Engineer: How does a minibinder cover exposed hydrophobic side chains while satisfying the backbone and charged groups beside them? That is the problem at this site on a YdcP family protein from Roseburia.

Target: MRFSEGLFIDTEKTLGELKFAALRRENYAQDEEGNVTDEVTKRTYDLKCQRQGHTITVSIPPEAGEKDFPYNAAVTLVNPVVSARADATFGGRATADWYINADDIVLADAAGKPADQTKAAGADAPKTA

Starting binder: MRLYLVYFEFEGVRLFLNVIVPARSERDLERKIREIKRYIREQSGRRLRPIRIEVEEYERRNQ

A model of the two together, with the target as the first chain:
Amino acid sequence: MRFSEGLFIDTEKTLGELKFAALRRENYAQDEEGNVTDEVTKRTYDLKCQRQGHTITVSIPPEAGEKDFPYNAAVTLVNPVVSARADATFGGRATADWYINADDIVLADAAGKPADQTKAAGADAPKTA
Amino acid sequence: MRLYLVYFEFEGVRLFLNVIVPARSERDLERKIREIKRYIREQSGRRLRPIRIEVEEYERRNQ
């Protein structure tokens, strides 16, 4: 078994309910001259995670598209994998952090949300939702 | 092949994981758990120290 892509987790039991907070960053490819291109290589989002007790970051591939969910929208992850990384911090001291990749972030079909009415509103594009 | 849910709890932080592990047998599962523990410790620079590991058969409906 290879772990090059990370560990597969049970999202519900590990993360529980996730709430969309914001797009944290988009990474773009650079050409040989160092110019930033229009090619997105990943998008990283901040998600509120009560079960872990903090905001987590999740990266998704460009194929998943840009997510424009309302703040606090309930979301779930598609095929999340987790890796641990030692990262440098101020002063050069390494810290440990979790790095989460998923195939997608999608709206959860959370109970009690008027998802159908919101979707049926028509004028509420994903950005406006 | 069966799926197992392996819970990892870590010392000093309230970070925990429920890892899904496919394994052909309990012996295969034990080997994979050891590999996962090594991966976590190596990748985190030994800062993530598991203090509790629990295993259960993952509730699966393989239709």
């Amino acid at each position: 078994m290879r772990f090059s892509e990370g560990l597969f987790i049970d999202t519900e039991k590990t993360l529980g309910e996730l709430k969309f907070a914001a797009l944290r960053r988009e990474n773009y490819a650079q050409d040989e001259e160092g110019n930033v291109t229009d090619e997105v290589t990943k998008r990283t989002y901040d998600l509120k995670c009560q079960r872990q007790g903090h905001t987590i970051t999740v990266s998704i591939p460009p194929e998943a598209g840009e997510k424009d969910f309302p703040y606090n929208a309930a979301v779930t992850l598609v095929n999340p994998v987790v890796s641990a990384r030692a990262d440098a911090t101020f002063g050069g001291r390494a810290t440990a952090d979790w790095y989460i990749n998923a195939d997608d972030i999608v709206l959860a079909d959370a109970a009690g949300k008027p998802a159908d009415q919101t979707k049926a509103a028509g004028a509420d594009a994903p950005k406006t939702a | 092949m069966r799926l197992y849910l392996v819970y990892f709890e870590f010392e000093g932080v309230r970070l925990f994981l429920n890892v899904i592990v496919p394994a052909r047998s309990e012996r295969d599962l034990e080997r994979k758990i050891r590999e996962i523990k090594r991966y976590i410790r190596e990748q985190s620079g030994r800062r993530l120290r598991p203090i509790r590991i629990e295993v259960e058969e993952y509730e699966r409906r393989n239709q």

Analyst: Every structure and binding effect here is computed, not measured.

Engineer: Take the binder substitutions L15D/N18D/I36V. Leu15 touches target Trp98, Asn18 hydrogen-bonds with target Asp10, Lys13 and Thr14, and Ile36 meets target Phe3 and Leu7.

Analyst: Predicted affinity decreases sharply, and no reliable pose emerges. Asp18 may repel target Asp10, though any of the three could be responsible.

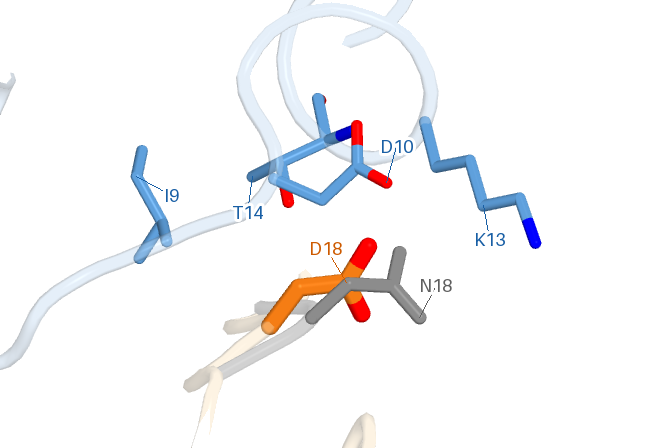
N18D overlaid on the earlier pose near target Asp10, Lys13 and Thr14, with the old side chain gray, the new orange and target residues blue. Throughout, dashed lines are the polar contacts of just the one model drawn; the discussion ignores those that don't recur across predictions.

Engineer: And L17N/V19Y/Y39W? Leu17 contacts target Val82 and Trp98, Val19 target Leu7, and Tyr39 target Phe3, Leu7 and Ser83.

Analyst: This mutant ranks far lower, with its placement uncertain. Added polarity and bulk may both disturb the hydrophobic patch.

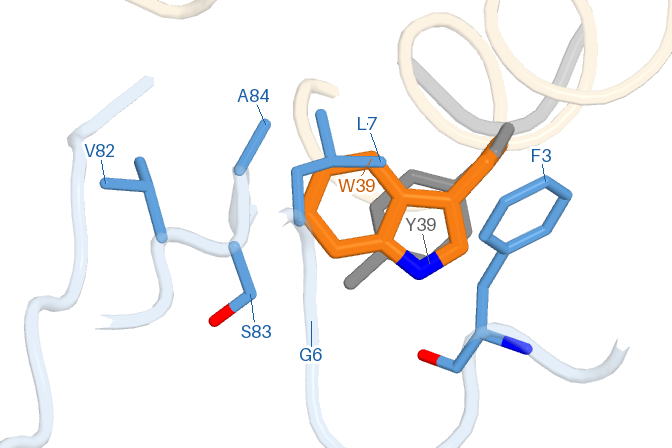
Y39W overlaid on the earlier pose near target Phe3, Leu7 and Ser83.

Engineer: What about L15V/K32R/R47H? Leu15 meets target Trp98 and Lys32 target Met1, while Arg47 lies along target Ala94, Thr95 and Ala96, hydrogen-bonding to Ala94's backbone.

Analyst: Predicted affinity hardly moves, so the start remains the incumbent. Val15 keeps its contact, His47 keeps the hydrogen bond, and Arg32 only grazes target Met1, suggesting tolerant positions.

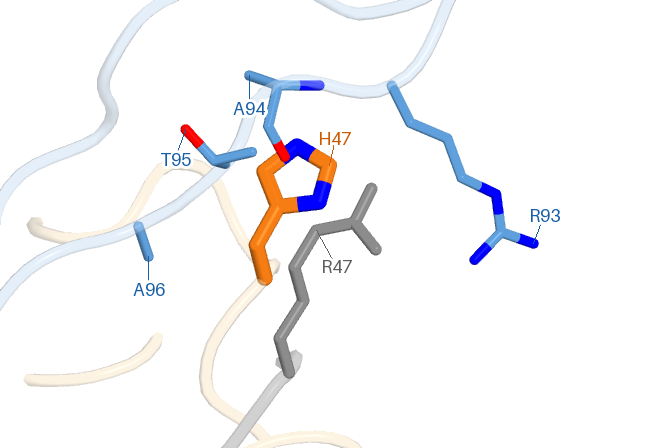
R47H beside target Ala94, Thr95 and Ala96.

Engineer: Consider L5Q/Q43E/R47K, again replacing Arg47. Leu5 touches target Lys13, while Gln43 touches target Ala84 and bonds backbone to backbone with target Ala86.

Analyst: It ranks about level. Gln5 gains a hydrogen bond to target Lys13, Lys47 loses the one to target Ala94, and Glu43 preserves both contacts. The changes may offset each other or simply matter little.

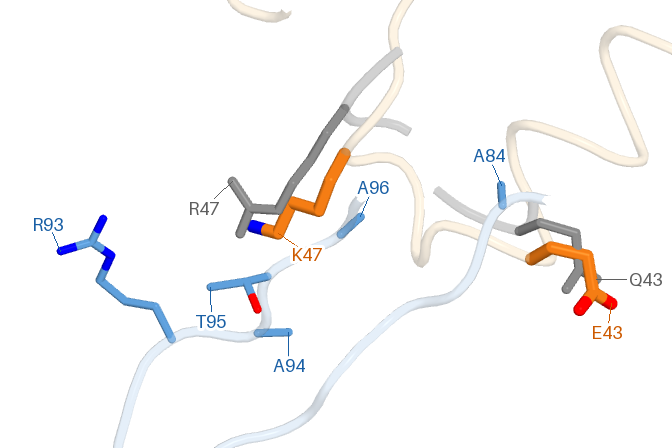
R47K/Q43E near target Ala84 and Ala94.

Engineer: How about L15I/F16Y/I20V/P22G? Leu15 touches target Trp98, Phe16 target Thr14, Arg51 and Gln52, and Pro22 grazes target Met1. Ile20 pairs with target Phe8's backbone and contacts target Ile9 and Asp10.

Analyst: By the model, it is less likely to bind, and its pose is unresolved. Glycine could loosen the pairing strand, but nothing isolates that effect.

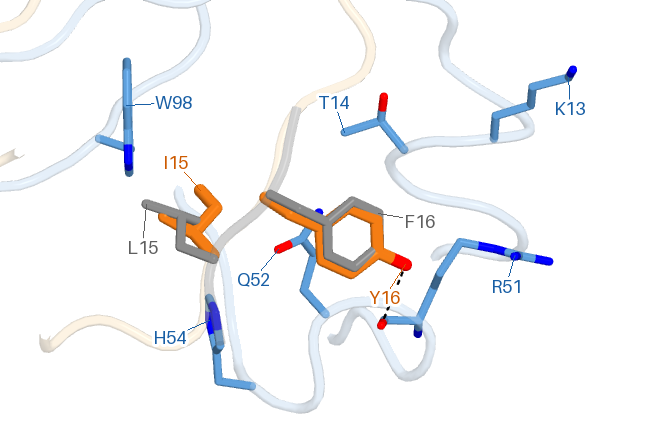
F16Y/L15I near target Arg51, Gln52 and Trp98.

Engineer: F16L/N18H/I36L/Y58W revisits Phe16 by target Arg51, Asn18 by target Thr14 and Ile36 by target Phe3. Tyr58 hydrogen-bonds to target Asp10.

Analyst: The combination is expected to reduce affinity. With no dependable pose, disrupted hydrogen bonding around position 18 is only a guess.

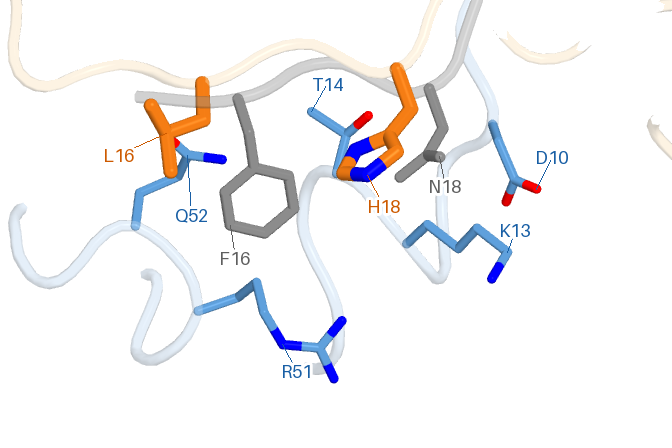
N18H/F16L near target Asp10, Thr14 and Arg51.

Engineer: What does L17W/V19W/S44I do? Leu17 and Val19 cover target Val82, Trp98 and Leu7, while Ser44 skims target Ala84 through Ala86, plus Ala96.

Analyst: It is predicted to weaken binding greatly and yields no trustworthy arrangement. Two tryptophans probably overcrowd the strand's hydrophobic face.

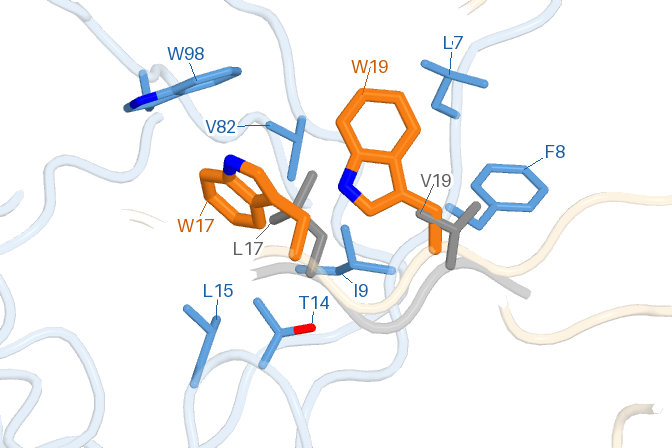
L17W/V19W near target Leu7, Val82 and Trp98.

Engineer: And R47Y alone, replacing the arginine along target Ala94 through Ala96?

Analyst: The ranking is essentially unchanged. Tyr47 retains only packing against target Ala94, so the hydrogen bond looks dispensable.

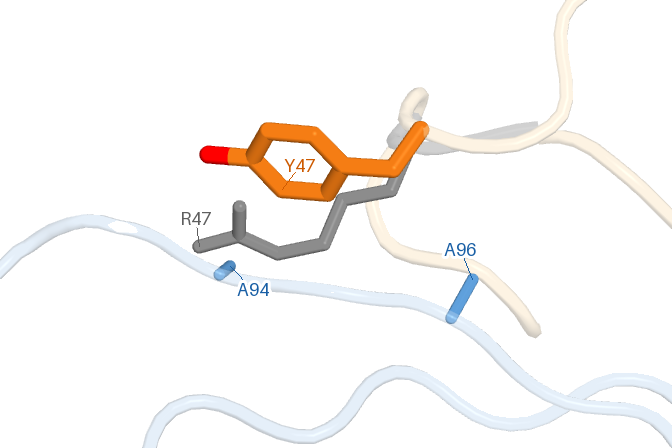
R47Y near target Ala94 and Ala96, with the old binder overlaid on the new pose.

Engineer: Take L5V/K32I/K37R/Q43A. Leu5 touches target Lys13, Lys32 target Met1, and Gln43 target Ala84 and Ala86. Lys37 has no lasting target contact.

Analyst: Predicted affinity increases, making this the incumbent. Ala43 keeps the packing and backbone bond, while positions 5 and 32 lose contact. Binder Tyr39 gains a hydrogen bond to target Ala84's backbone, and Tyr58 leaves target Asp10. Helix-favoring alanine may let the helix settle better, but the credit is shared.

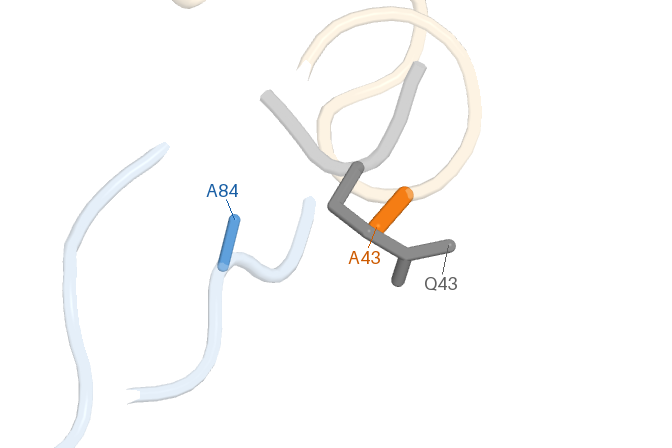
Q43A beside target Ala84.

Engineer: From there, L17Y/N18D/Y39K? Leu17 covers target Val82 and Trp98, Asn18 bonds with target Asp10 and Thr14, and Tyr39 meets target Phe3, Leu7 and Ala84.

Analyst: It ranks much lower and cannot be placed reliably. Introducing charges beside an acid and a hydrophobic patch is plausibly costly.

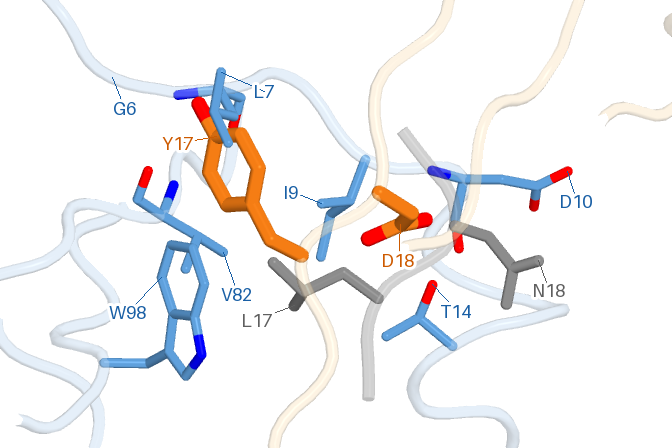
N18D/L17Y overlaid on the earlier pose near target Asp10, Val82 and Trp98.

Engineer: What of V13S, at a loop valine with no persistent target contact?

Analyst: It is predicted to strengthen binding and is carried forward. Ser13 makes no consistent contact in this comparison either, so the interface offers no explanation. Serine may suit the loop better.

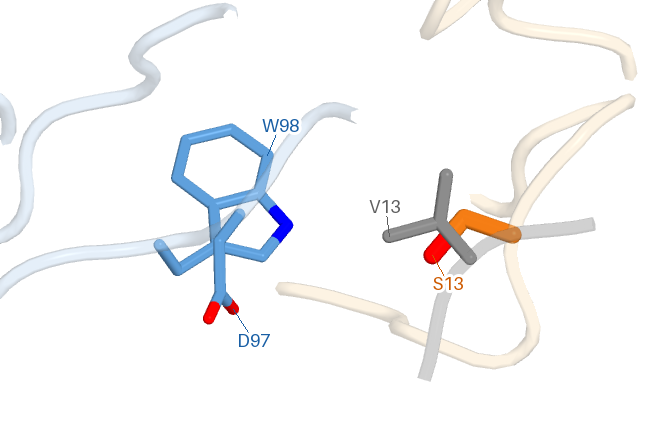
V13S near target Asp97 and Trp98.

Engineer: And I32L/E35D/E42D? Ile32 grazes target Phe3 and Glu42 target Met1. Glu35 contacts target Phe3 and forms a salt bridge with target Arg2.

Analyst: Predicted affinity decreases steeply. Leu32 and Asp35 reach target Met1, but the salt bridge disappears, as does binder Arg47's hydrogen bond. Aspartate may be too short for the bridge, and it favors helices less than glutamate.

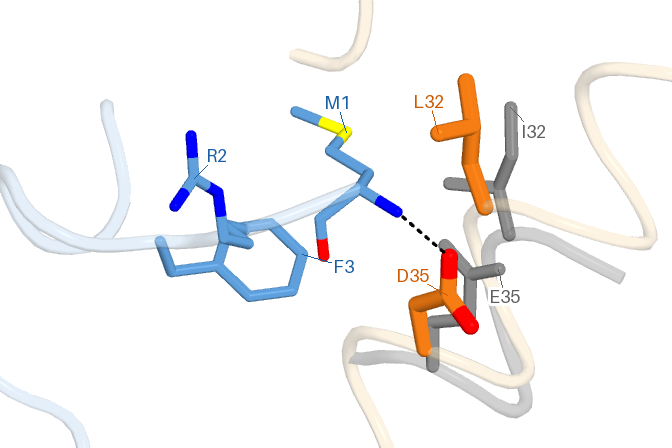
E35D/I32L near target Met1, Arg2 and Phe3.

Engineer: How does Y7F/E26K/R46G fare? None of these binder residues regularly touches the target.

Analyst: It ranks higher and becomes the incumbent. The replacements also stay clear, though binder Asn18 gains a hydrogen bond to target Lys13's backbone. The benefit may come indirectly, through the binder's fold.

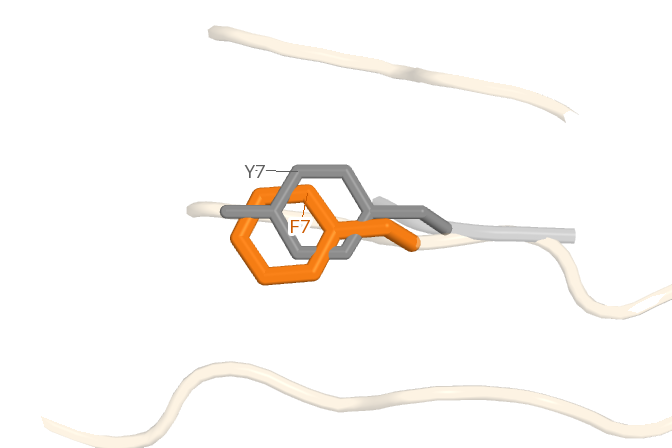
Y7F, with no target residue close enough to draw.

Engineer: Now F16E alone? Phe16 rests against target Arg51 and Gln52, and its backbone hydrogen-bonds to the latter.

Analyst: This is expected to reduce affinity. Glu16 merely brushes target Thr14 and Gln52, and binder Arg14 and Leu15 lose target His54. Ring packing seems more useful here than a charge opposite to the arginine's.

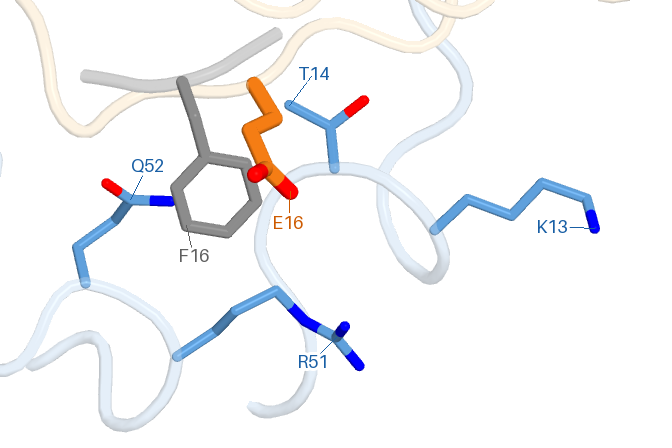
F16E near target Thr14, Arg51 and Gln52.

Engineer: And V19A, where valine sits against target Leu7?

Analyst: The mutant is far less likely to bind, by the model. Ala19 loses target Leu7 and only skims target Phe8 and Ile9. Removing two methyl groups probably leaves a gap, and alanine also suits strands less well.

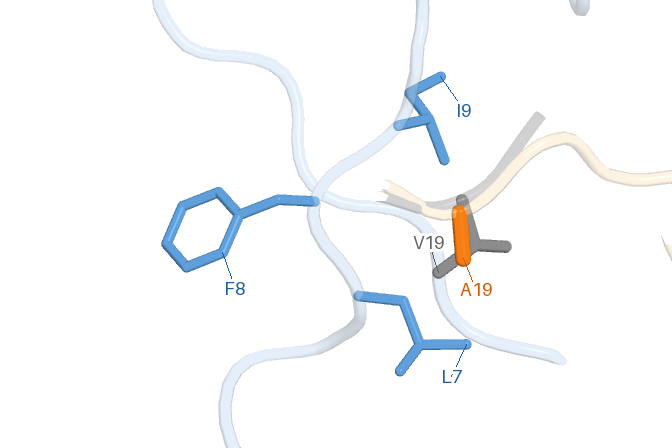
V19A near target Leu7, Phe8 and Ile9.

Engineer: What about V5I/R14L/F16H? Val5 grazes target Asp10 and Lys13, Arg14 touches target His54, and Phe16 lies on target Arg51 and Gln52.

Analyst: It ranks far lower. Ile5 and Leu14 keep similar contacts, while His16 holds the backbone bond but loses the packing. Binder Asn18 also loses a hydrogen bond to target Thr14. That fits a preference for phenylalanine at 16 without isolating it.

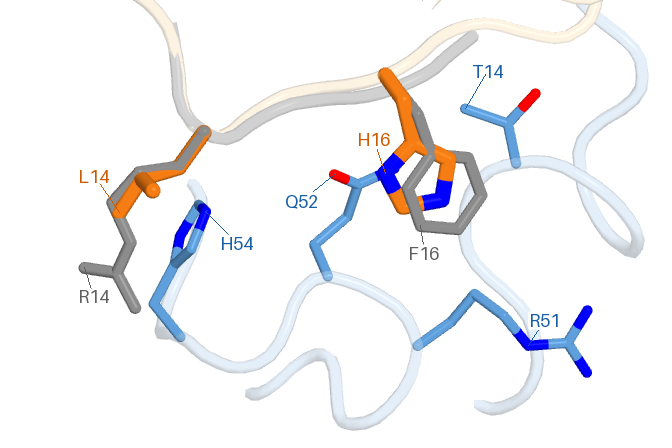
F16H/R14L near target Arg51, Gln52 and His54, with the old binder overlaid on the new pose.

Engineer: Consider V19I/R24K/Y58D. Val19 touches target Leu7, Arg24 has no stable target contact, and Tyr58 is back against target Asp10.

Analyst: These substitutions are expected to enhance affinity and are kept. Ile19 still meets target Leu7, perhaps filling the space better. Asp58 puts a like charge near target Asp10, but binder Arg61 gains a salt bridge to that residue, which may compensate. No single substitution can be credited.

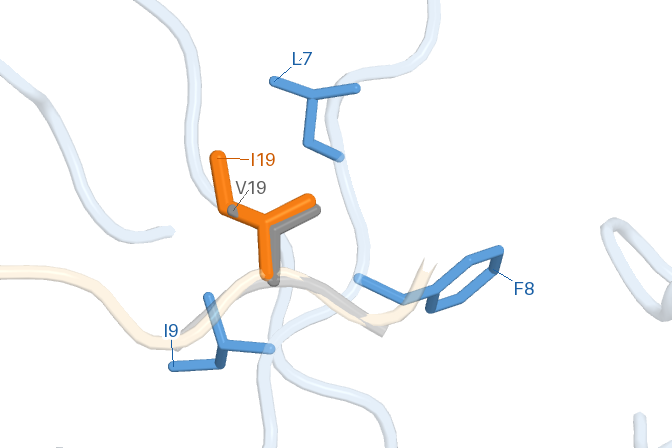
V19I near target Leu7, Phe8 and Ile9.

Engineer: Which design ranks highest overall?

Analyst: That mutant, far above the start and with a confidently predicted interface. It combines L5V/K32I/K37R/Q43A, V13S, Y7F/E26K/R46G and V19I/R24K/Y58D.

Final binder: MRLYVVFFEFEGSRLFLNIIVPAKSKRDLERIIREIRRYIREASGGRLRPIRIEVEEDERRNQ

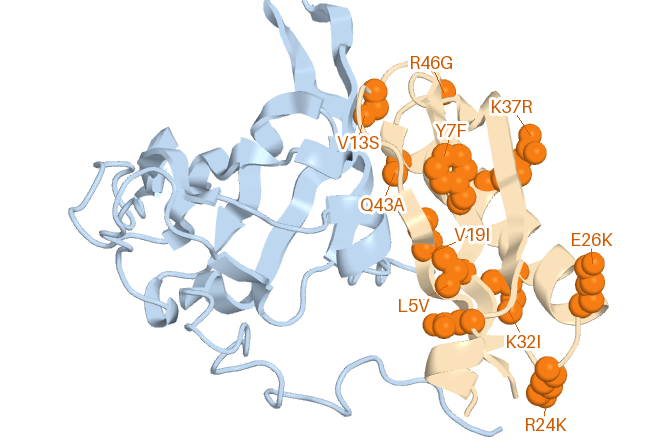
The final complex, with the target pale blue, the binder pale orange and side chains that differ from the start as orange spheres.

Engineer: So what does this target want from a binder?

Analyst: The predictions favor a strand whose residues 18 and 20 pair with the backbone of target Asp10 and Phe8. Single substitutions give the clearest evidence: position 19 favors a branched hydrophobic side chain against target Leu7, and position 16 favors phenylalanine over glutamate against target Arg51 and Gln52.

Grouped substitutions suggest keeping Leu17 on target Val82 and Trp98, neutral Asn18 by target Thr14, Tyr39 across target Phe3, Leu7 and Ala84, and Glu35 within reach of target Arg2. Alanine suffices at 43, serine is preferred to valine at 13, and 47 is tolerant. The predictions argue against shrinking 19 or making 16 acidic and, less certainly, against bulky aromatics at 17 and 19, aspartate at 18, or shortened acids on the helix.